# Designing a minibinder for the strand edge of a fibronectin type-III domain

The surface this binder covers runs along an exposed beta strand of a fibronectin type-III domain-containing protein from a Chloroflexota bacterium. The strand offers backbone hydrogen bonds, while hydrophobic side chains lie on either side of it and charged residues sit around the rim. Nothing here was measured: every structure and every change in binding came from computation.

Target sequence: MHLRSATIAPARSLDEPERKPVPPTGRAILITPEDGKYVDTLNPTFRWLSVGGATRYEVWWGEENHNTAGIPLISISTFAAVPVEKPLLIGVTYQWRVRGGNEAGWGPWSPEATFRVVAEPLVS

Starting binder, 68 residues: DKIMYVFFEDEDGNGYALQVEYSDDKKNFRIIAAFINPDGFPEYKIDIKKDPELYKIAKKIVKEVLKQ

Predicted structure:
């Protein structure tokens, strides 16, 4: 059972003298959901392109025109799904954005993209 | 205590999401739920402790995330 260790190319820095890292300076480029598109699931997957210098990403999403703090989602990949236990609402338009980060801190947020949920229930 | 989700994927493309509770000083944490998403989003809850290799990797990832 070989595993998931592949997803963490990280951290083998032993007694490396730490040069002072800086947070990533680039903004993530968002792939899906694309700005202005619909999603047909209550738990969509956010995907973005990697950011130079990032070892992790924070993903934020919220209802359009609501600026409330949420539970942070940290991904060490270039995608992440809305947690199954916190599904989105049908008919609601959401905003989302991503920032890359590393041990030195977070870089800038991407521009926001929007999407609207039109999920259909599973038919049994 | 604070809550976050930590997401990672395995080399087969399966996504995993961890619900993590951690202390304000980030020195202590526990994984309170785990989910597998074979298509890149969580689809169902798993008992991560039944897979010791995954559990070990998950704890290592959370530890790295909390170093920030």
């Amino acid at each position: 059972m070989h595993l998931r260790s592949a997803t963490i190319a990280p951290a083998r820095s032993l007694d490396e003298p730490e040069r002072k890292p800086v947070p990533p300076t680039g903004r993530a480029i968002l792939i899906t959901p694309e700005d202005g598109k619909y999603v047909d699931t209550l738990n969509p997957t956010f995907r973005w392109l990697s950011v130079g210098g990032a070892t992790r990403y924070e993903v934020w999403w919220g209802e359009e025109n609501h600026n409330t703090a949420g539970i942070p989602l940290i991904s060490i990949s270039t995608f992440a799904a809305v947690p199954v236990e916190k599904p989105l609402l049908i008919g609601v338009t959401y905003q989302w954005r991503v920032r890359g980060g590393n041990e030195a801190g977070w870089g800038p947020w991407s521009p926001e993209a929007t999407f609207r949920v039109v999920a259909e229930p599973l038919v049994s | 205590d604070k809550i976050m989700y930590v997401f990672f994927e395995d080399e087969d493309g399966n996504g995993y999401a961890l619900q993590v509770e951690y202390s304000d000083d980030k020195k202590n944490f526990r994984i309170i739920a785990a989910f597998i998403n074979p298509d890149g989003f969580p689809e169902y809850k798993i008992d991560i402790k039944k897979d010791p290799e995954l559990y070990k990797i998950a704890k290592k990832i959370v530890k790295e995330v909390l170093k920030q």

At the start, the binder's first strand paired with the target, with Y5 and F7 making backbone hydrogen bonds along target P72, I74 and I76. The binder's helix lay against target I74 and I76, and its third strand reached target V84 and E85. Each trial altered the best design so far, called the reference. Residues belong to the binder unless marked as the target's.

## Trial 1: Y5→W and Y16→L

Y5, in the first strand, touched target I71, L73, P83, E85 and K86 and hydrogen-bonded to target E85. Y16, in the second strand, had no lasting contact. The variant showed poorer predicted binding and was set aside.

W5 kept the backbone pairing but lost target E85 and K86, while L16 stayed off the interface. Losing the tyrosine hydroxyl, a good partner for a carboxylate, may explain the drop, though L16 could have affected the fold.

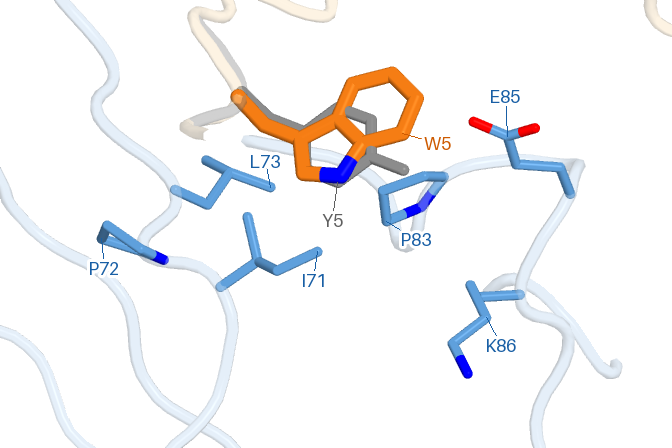
Y5→W beside target I71, L73, P83, E85 and K86, with the old side chain gray, the new one orange and target residues blue. The close-ups each come from a single predicted structure, whose polar contacts are dashed; the text follows the consensus of the predictions, so the two can differ.

## Trial 2: E9→Y and F35→V

E9, in the first strand, rested against target F79, and F35, in the third, against target V84 and E85. The model suggested that these substitutions left affinity far lower than before, and neither was kept.

The variant could not be placed reliably on the target. Tyrosine may have crowded position 9, or valine may have been too short at 35.

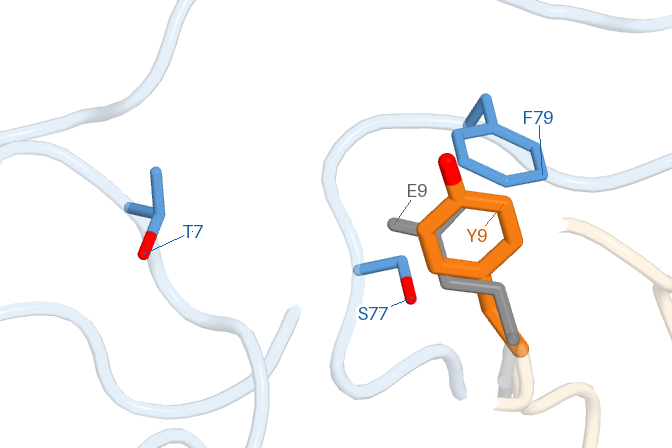
E9→Y with target T7, S77 and F79.

## Trial 3: E43→W and E64→F

E43, in a loop, only grazed target V84, while E64, in the helix, made a backbone hydrogen bond to target R56. With both substitutions introduced, the prediction was much tighter binding, and this design became the reference.

W43 lay across target F79, A81 and V84, and F64 met target R56 and I76. F7 also gained target L73 and A81, and E9 formed a hydrogen bond to target S77, although V65 lost its backbone bond to target R56. The rings probably buried hydrophobic surface that glutamate covered poorly, but their contributions cannot be separated.

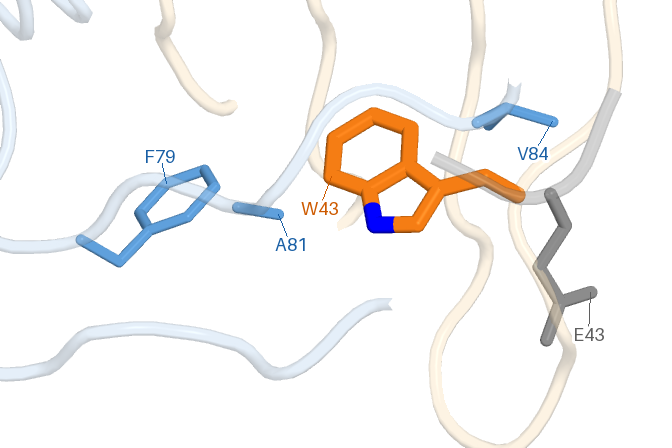
E43→W with target F79, A81 and V84.

## Trial 4: F7→E and F35→L

Besides pairing with the target backbone, F7 sat among target L73, S75, F79, A80 and A81. F35 touched target V84. This variant showed far poorer computed binding, so the reference stood.

No dependable bound structure emerged. Putting a charge into the largely nonpolar site around F7 is a likely cause, with leucine at 35 possibly adding to the cost.

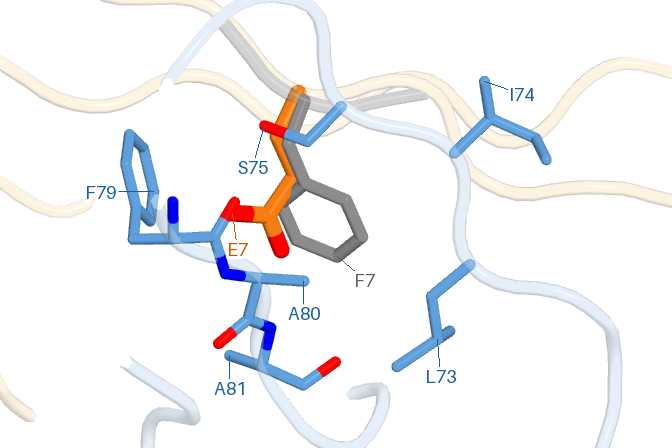
F7→E overlaid on the reference pose, among target L73, S75, F79, A80 and A81.

## Trial 5: I57→T and Q68→P

I57, in the helix, made no regular contact. The terminal Q68 touched target R56, N102 and W106 and hydrogen-bonded to the backbone of target N102. According to the model, affinity stayed about where it was, and the reference was retained.

T57 remained off the interface, P68 merely brushed target R56, N102 and E103, and E9 lost its packing against target S77. The terminal contacts seem to have been worth little, perhaps because chain ends tend to be mobile.

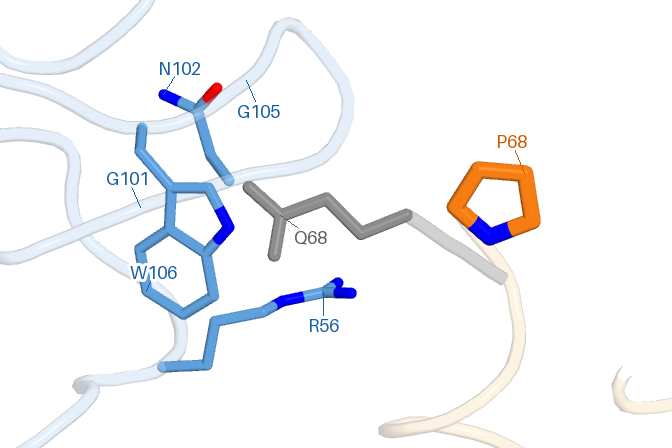
Q68→P with target R56, N102, G105 and W106.

## Trial 6: G15→E and N37→R

G15, in the second strand, hardly reached target F79, and N37, in the third, had no stable partner on the target. Introducing the pair gave tighter predicted binding and a new reference.

E15 formed a salt bridge with target R47 and leaned on target F79, which E9 no longer touched. R37 contacted and hydrogen-bonded to target T45, although its positive charge came close to target R47. The new polar interactions plausibly outweighed that repulsion.

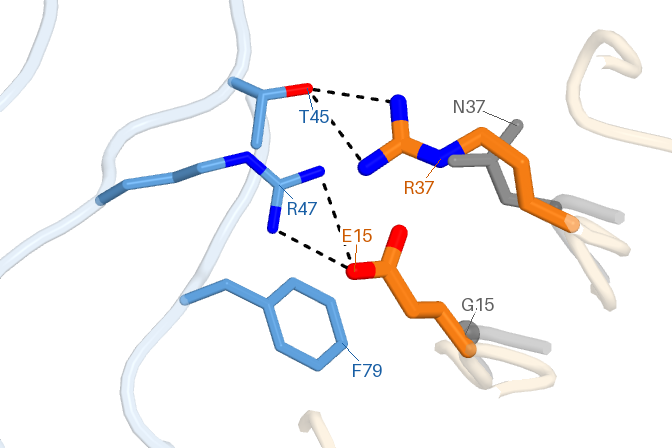
G15→E and N37→R with target T45, R47 and F79.

## Trial 7: I57→T and I61→V

Both positions lie in the helix, where I57 had no consistent contact and I61 rested on target I76. The variant showed essentially unchanged binding in the model and was not carried forward.

V61 still reached target I76, and T57 again found no partner. A slightly smaller hydrophobic side chain apparently sufficed at 61.

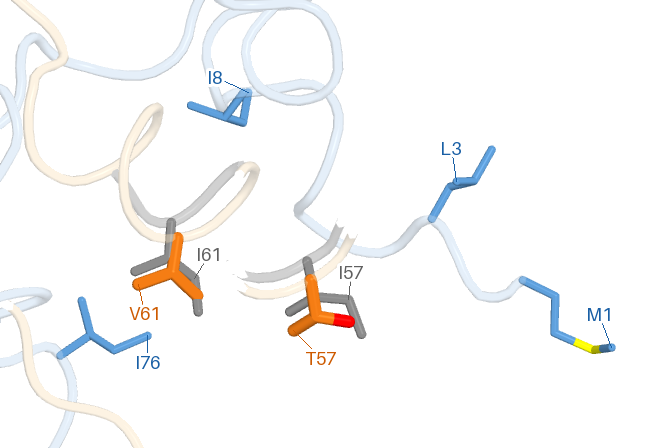
I61→V and I57→T with target M1, L3, I8 and I76.

## Trial 8: F7→I and V65→W

F7 occupied the patch around target L73, F79 and A81, while V65, in the helix, touched target I74. The model put affinity far lower after these substitutions, leaving the reference in place.

The bound arrangement was too uncertain to interpret. Branched isoleucine may have filled the flat ring's site poorly, or tryptophan may have been too bulky against target I74.

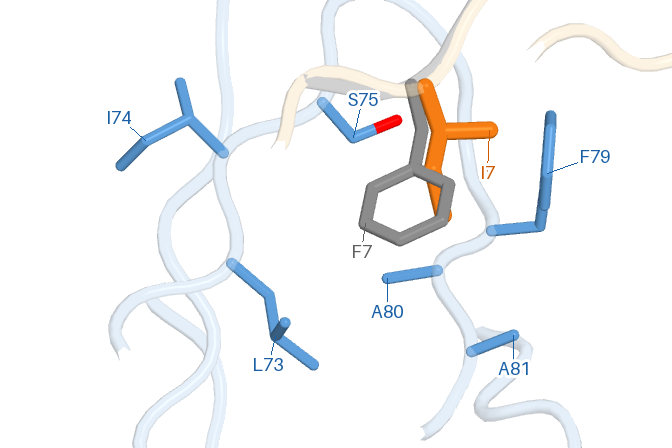
F7→I overlaid on the reference pose, with target L73, I74, F79 and A81.

## Trial 9: D10→K and R37→F

D10, in the first strand, skimmed target R4. R37 hydrogen-bonded to target T45, near target R47. When both were replaced, predicted binding held about steady, and the reference stayed.

K10 had no lasting contact. F37 settled on target F79 and A81, but W43 lost those same residues, and E9 lost its hydrogen bond to target S77. The new ring may simply have taken over surface that was already covered.

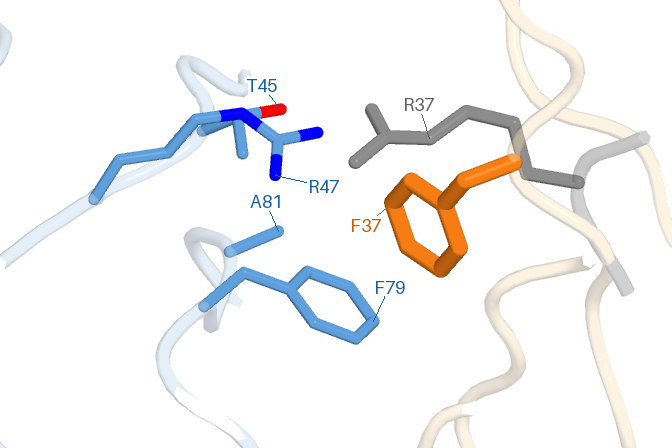
R37→F with target T45, R47, F79 and A81.

## Trial 10: V6→T and F8→N

In the first strand, V6 lightly touched target I74, and F8 lay against target I76. The variant showed much poorer predicted binding and was dropped.

The model settled on no trustworthy complex. These more polar residues may have removed hydrophobic cover from the target's isoleucines or destabilized the pairing strand itself.

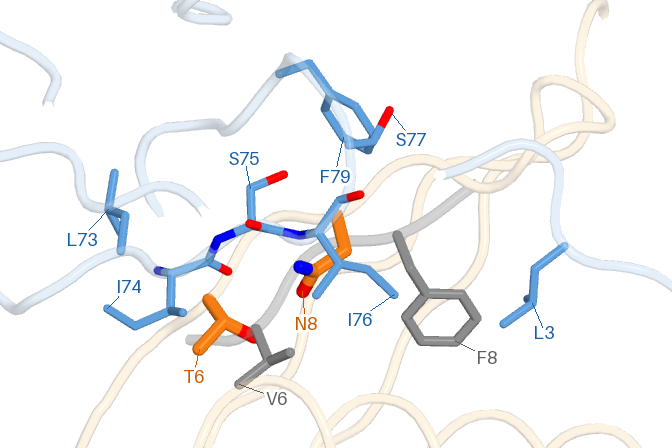
F8→N and V6→T overlaid on the reference pose, with target L73, I74, S75 and I76.

## Trial 11: F7→L and F64→M

F7 contacted target L73, S75, F79, A80 and A81, while F64 covered target T55, R56 and I76. The model indicated that this pair left affinity far below that of the reference, which was kept.

There was no reliable placement from which to read contacts. Both replacements were hydrophobic, suggesting that ring size or shape mattered at one or both positions.

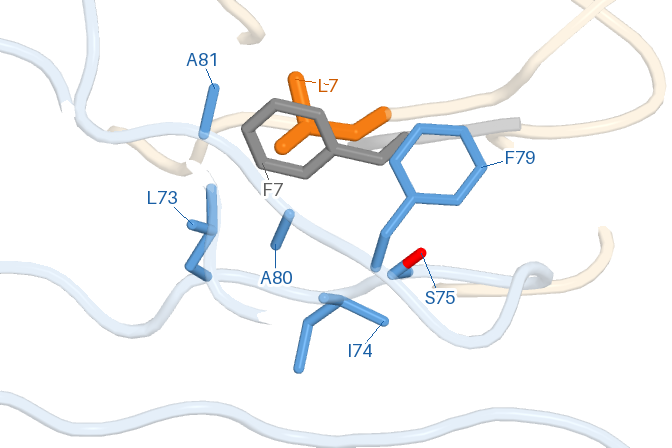
F7→L with target L73, S75, F79, A80 and A81.

## Trial 12: F8→L and E9→W

F8 rested on target I76, and E9 touched target R4 and S77, hydrogen-bonding to the serine. With these substitutions in place, binding was predicted to be far looser, and both were discarded.

How the variant would sit remained unresolved. Leucine may have covered target I76 less well, or tryptophan may have overfilled a polar site.

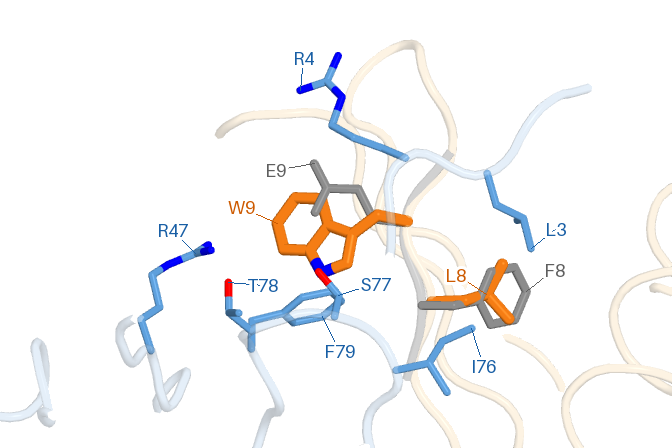
E9→W and F8→L overlaid on the reference pose, with target R4, I76, S77 and F79.

## Trial 13: M4→V and E9→T

M4, early in the first strand, made glancing contact with target P72 and I74. E9 met target R4 and hydrogen-bonded to target S77. The variant showed poorer modelled binding, so the reference continued.

V4 sat more firmly on target P72 and I74, while T9 traded the glutamate's partners for target F79. W43 lost target V84, and Q68 lost its hydrogen bond to target N102. Those losses may have outweighed the closer fit at position 4.

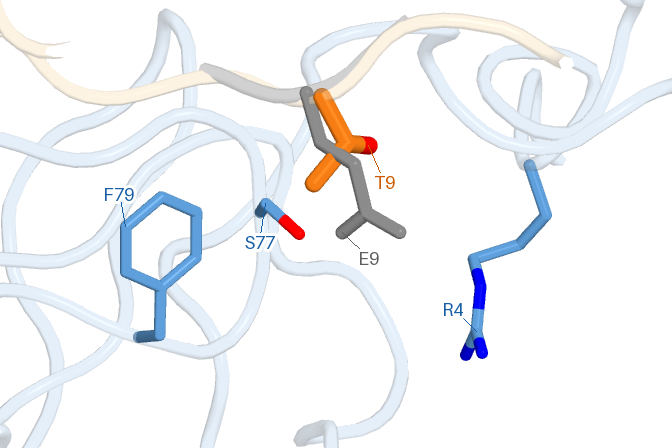
E9→T with target R4, S77 and F79.

## Trial 14: E15→I and I57→Y

E15 formed the salt bridge to target R47 and touched target F79, whereas I57 lay outside the interface. The model suggested a much lower affinity for this variant, and it was not adopted.

I15 kept target F79 but could not pair with the arginine, and Y57 made no regular contact. E9 lost its hydrogen bond to target S77, R37 its packing against target T45, and W43 its contact with target F79, though V65 regained its backbone bond to target R56. The missing salt bridge is a likely cause, but tyrosine could also have disturbed the helix's packing.

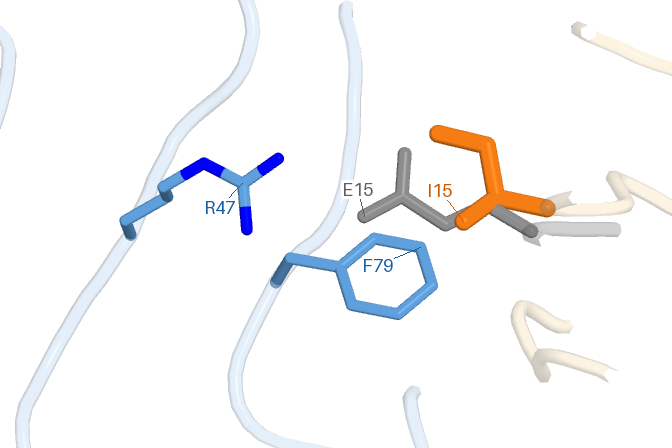
E15→I with target R47 and F79.

## Trial 15: I3→S and F64→Q

I3, in the first strand, lay against target I71, and F64 against target T55, R56 and I76. Introducing these substitutions gave looser predicted binding, and the reference was unchanged.

S3 only grazed target I71 and P72, and Q64 scarcely reached target R56. V65 recovered its backbone bond to that arginine, but this apparently could not offset the lost hydrophobic packing at one or both sites.

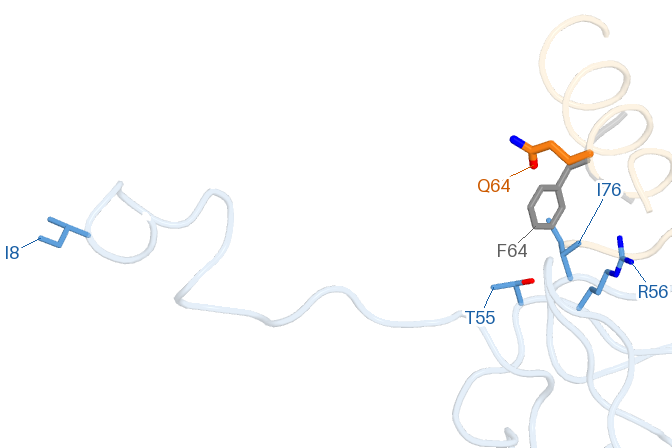
F64→Q with target I8, T55, R56 and I76.

## Trial 16: A17→M and F35→Y

A17, in the second strand, had no stable contact, and F35 by now only brushed target E85. The variant showed better predicted binding and became the reference.

M17 reached target P83 and V84, while Y35 lay against target V84 and E85 and hydrogen-bonded to the glutamate. The longer side chain and the added hydroxyl could each have improved the fit to this target loop.

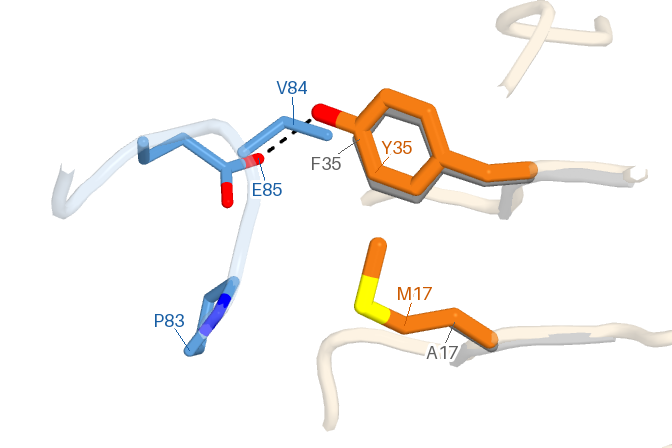
F35→Y and A17→M with target P83, V84 and E85.

## The resulting design

The best design overall came from trial 16 and carried G15→E, A17→M, F35→Y, N37→R, E43→W and E64→F. It was predicted to bind far better than the start, with a confidently modelled interface.

Final sequence: DKIMYVFFEDEDGNEYMLQVEYSDDKKNFRIIAAYIRPDGFPWYKIDIKKDPELYKIAKKIVKFVLKQ

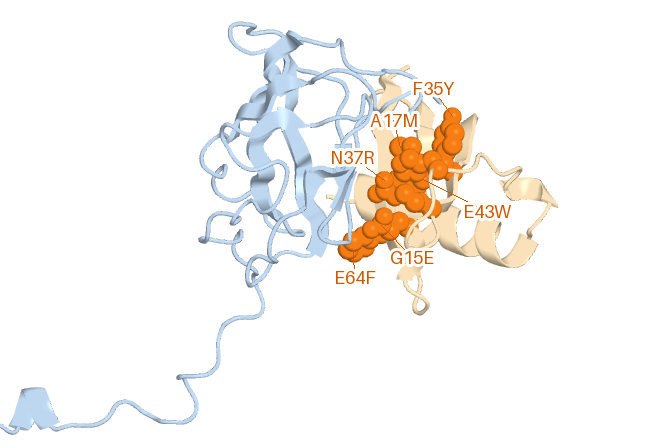
The whole final complex, with the target pale blue, the binder pale orange and side chains that differ from the start as orange spheres.

## What this target wants from a binder

The predictions favor a strand paired along target P72, I74 and I76, with Y5 bonding to target E85, F7 on the patch around target L73, F79 and A81, and F8 against target I76. They also favor aromatic cover nearby, with W43 over target F79, A81 and V84, and F64 on target T55 and I76. Smaller hydrophobic residues at 61 and 65 complete the helix's contact.

Around the rim, the favored side chains match their partners: an acid at 15 for target R47, glutamate at 9 for target S77, methionine at 17 for target P83 and V84, and tyrosine at 35 for target E85. Positions 37 and 68 appeared more forgiving.

The predictions argue against replacing the rings at 7, 8 and 64, even with aliphatic residues, and against giving up the polar interactions at 5, 9 and 15. Bulky rings at 9, 57 or 65 and smaller residues at 35 also appeared only in variants with much weaker predicted binding. Because every trial changed two residues together, each of these single-position preferences remains an inference.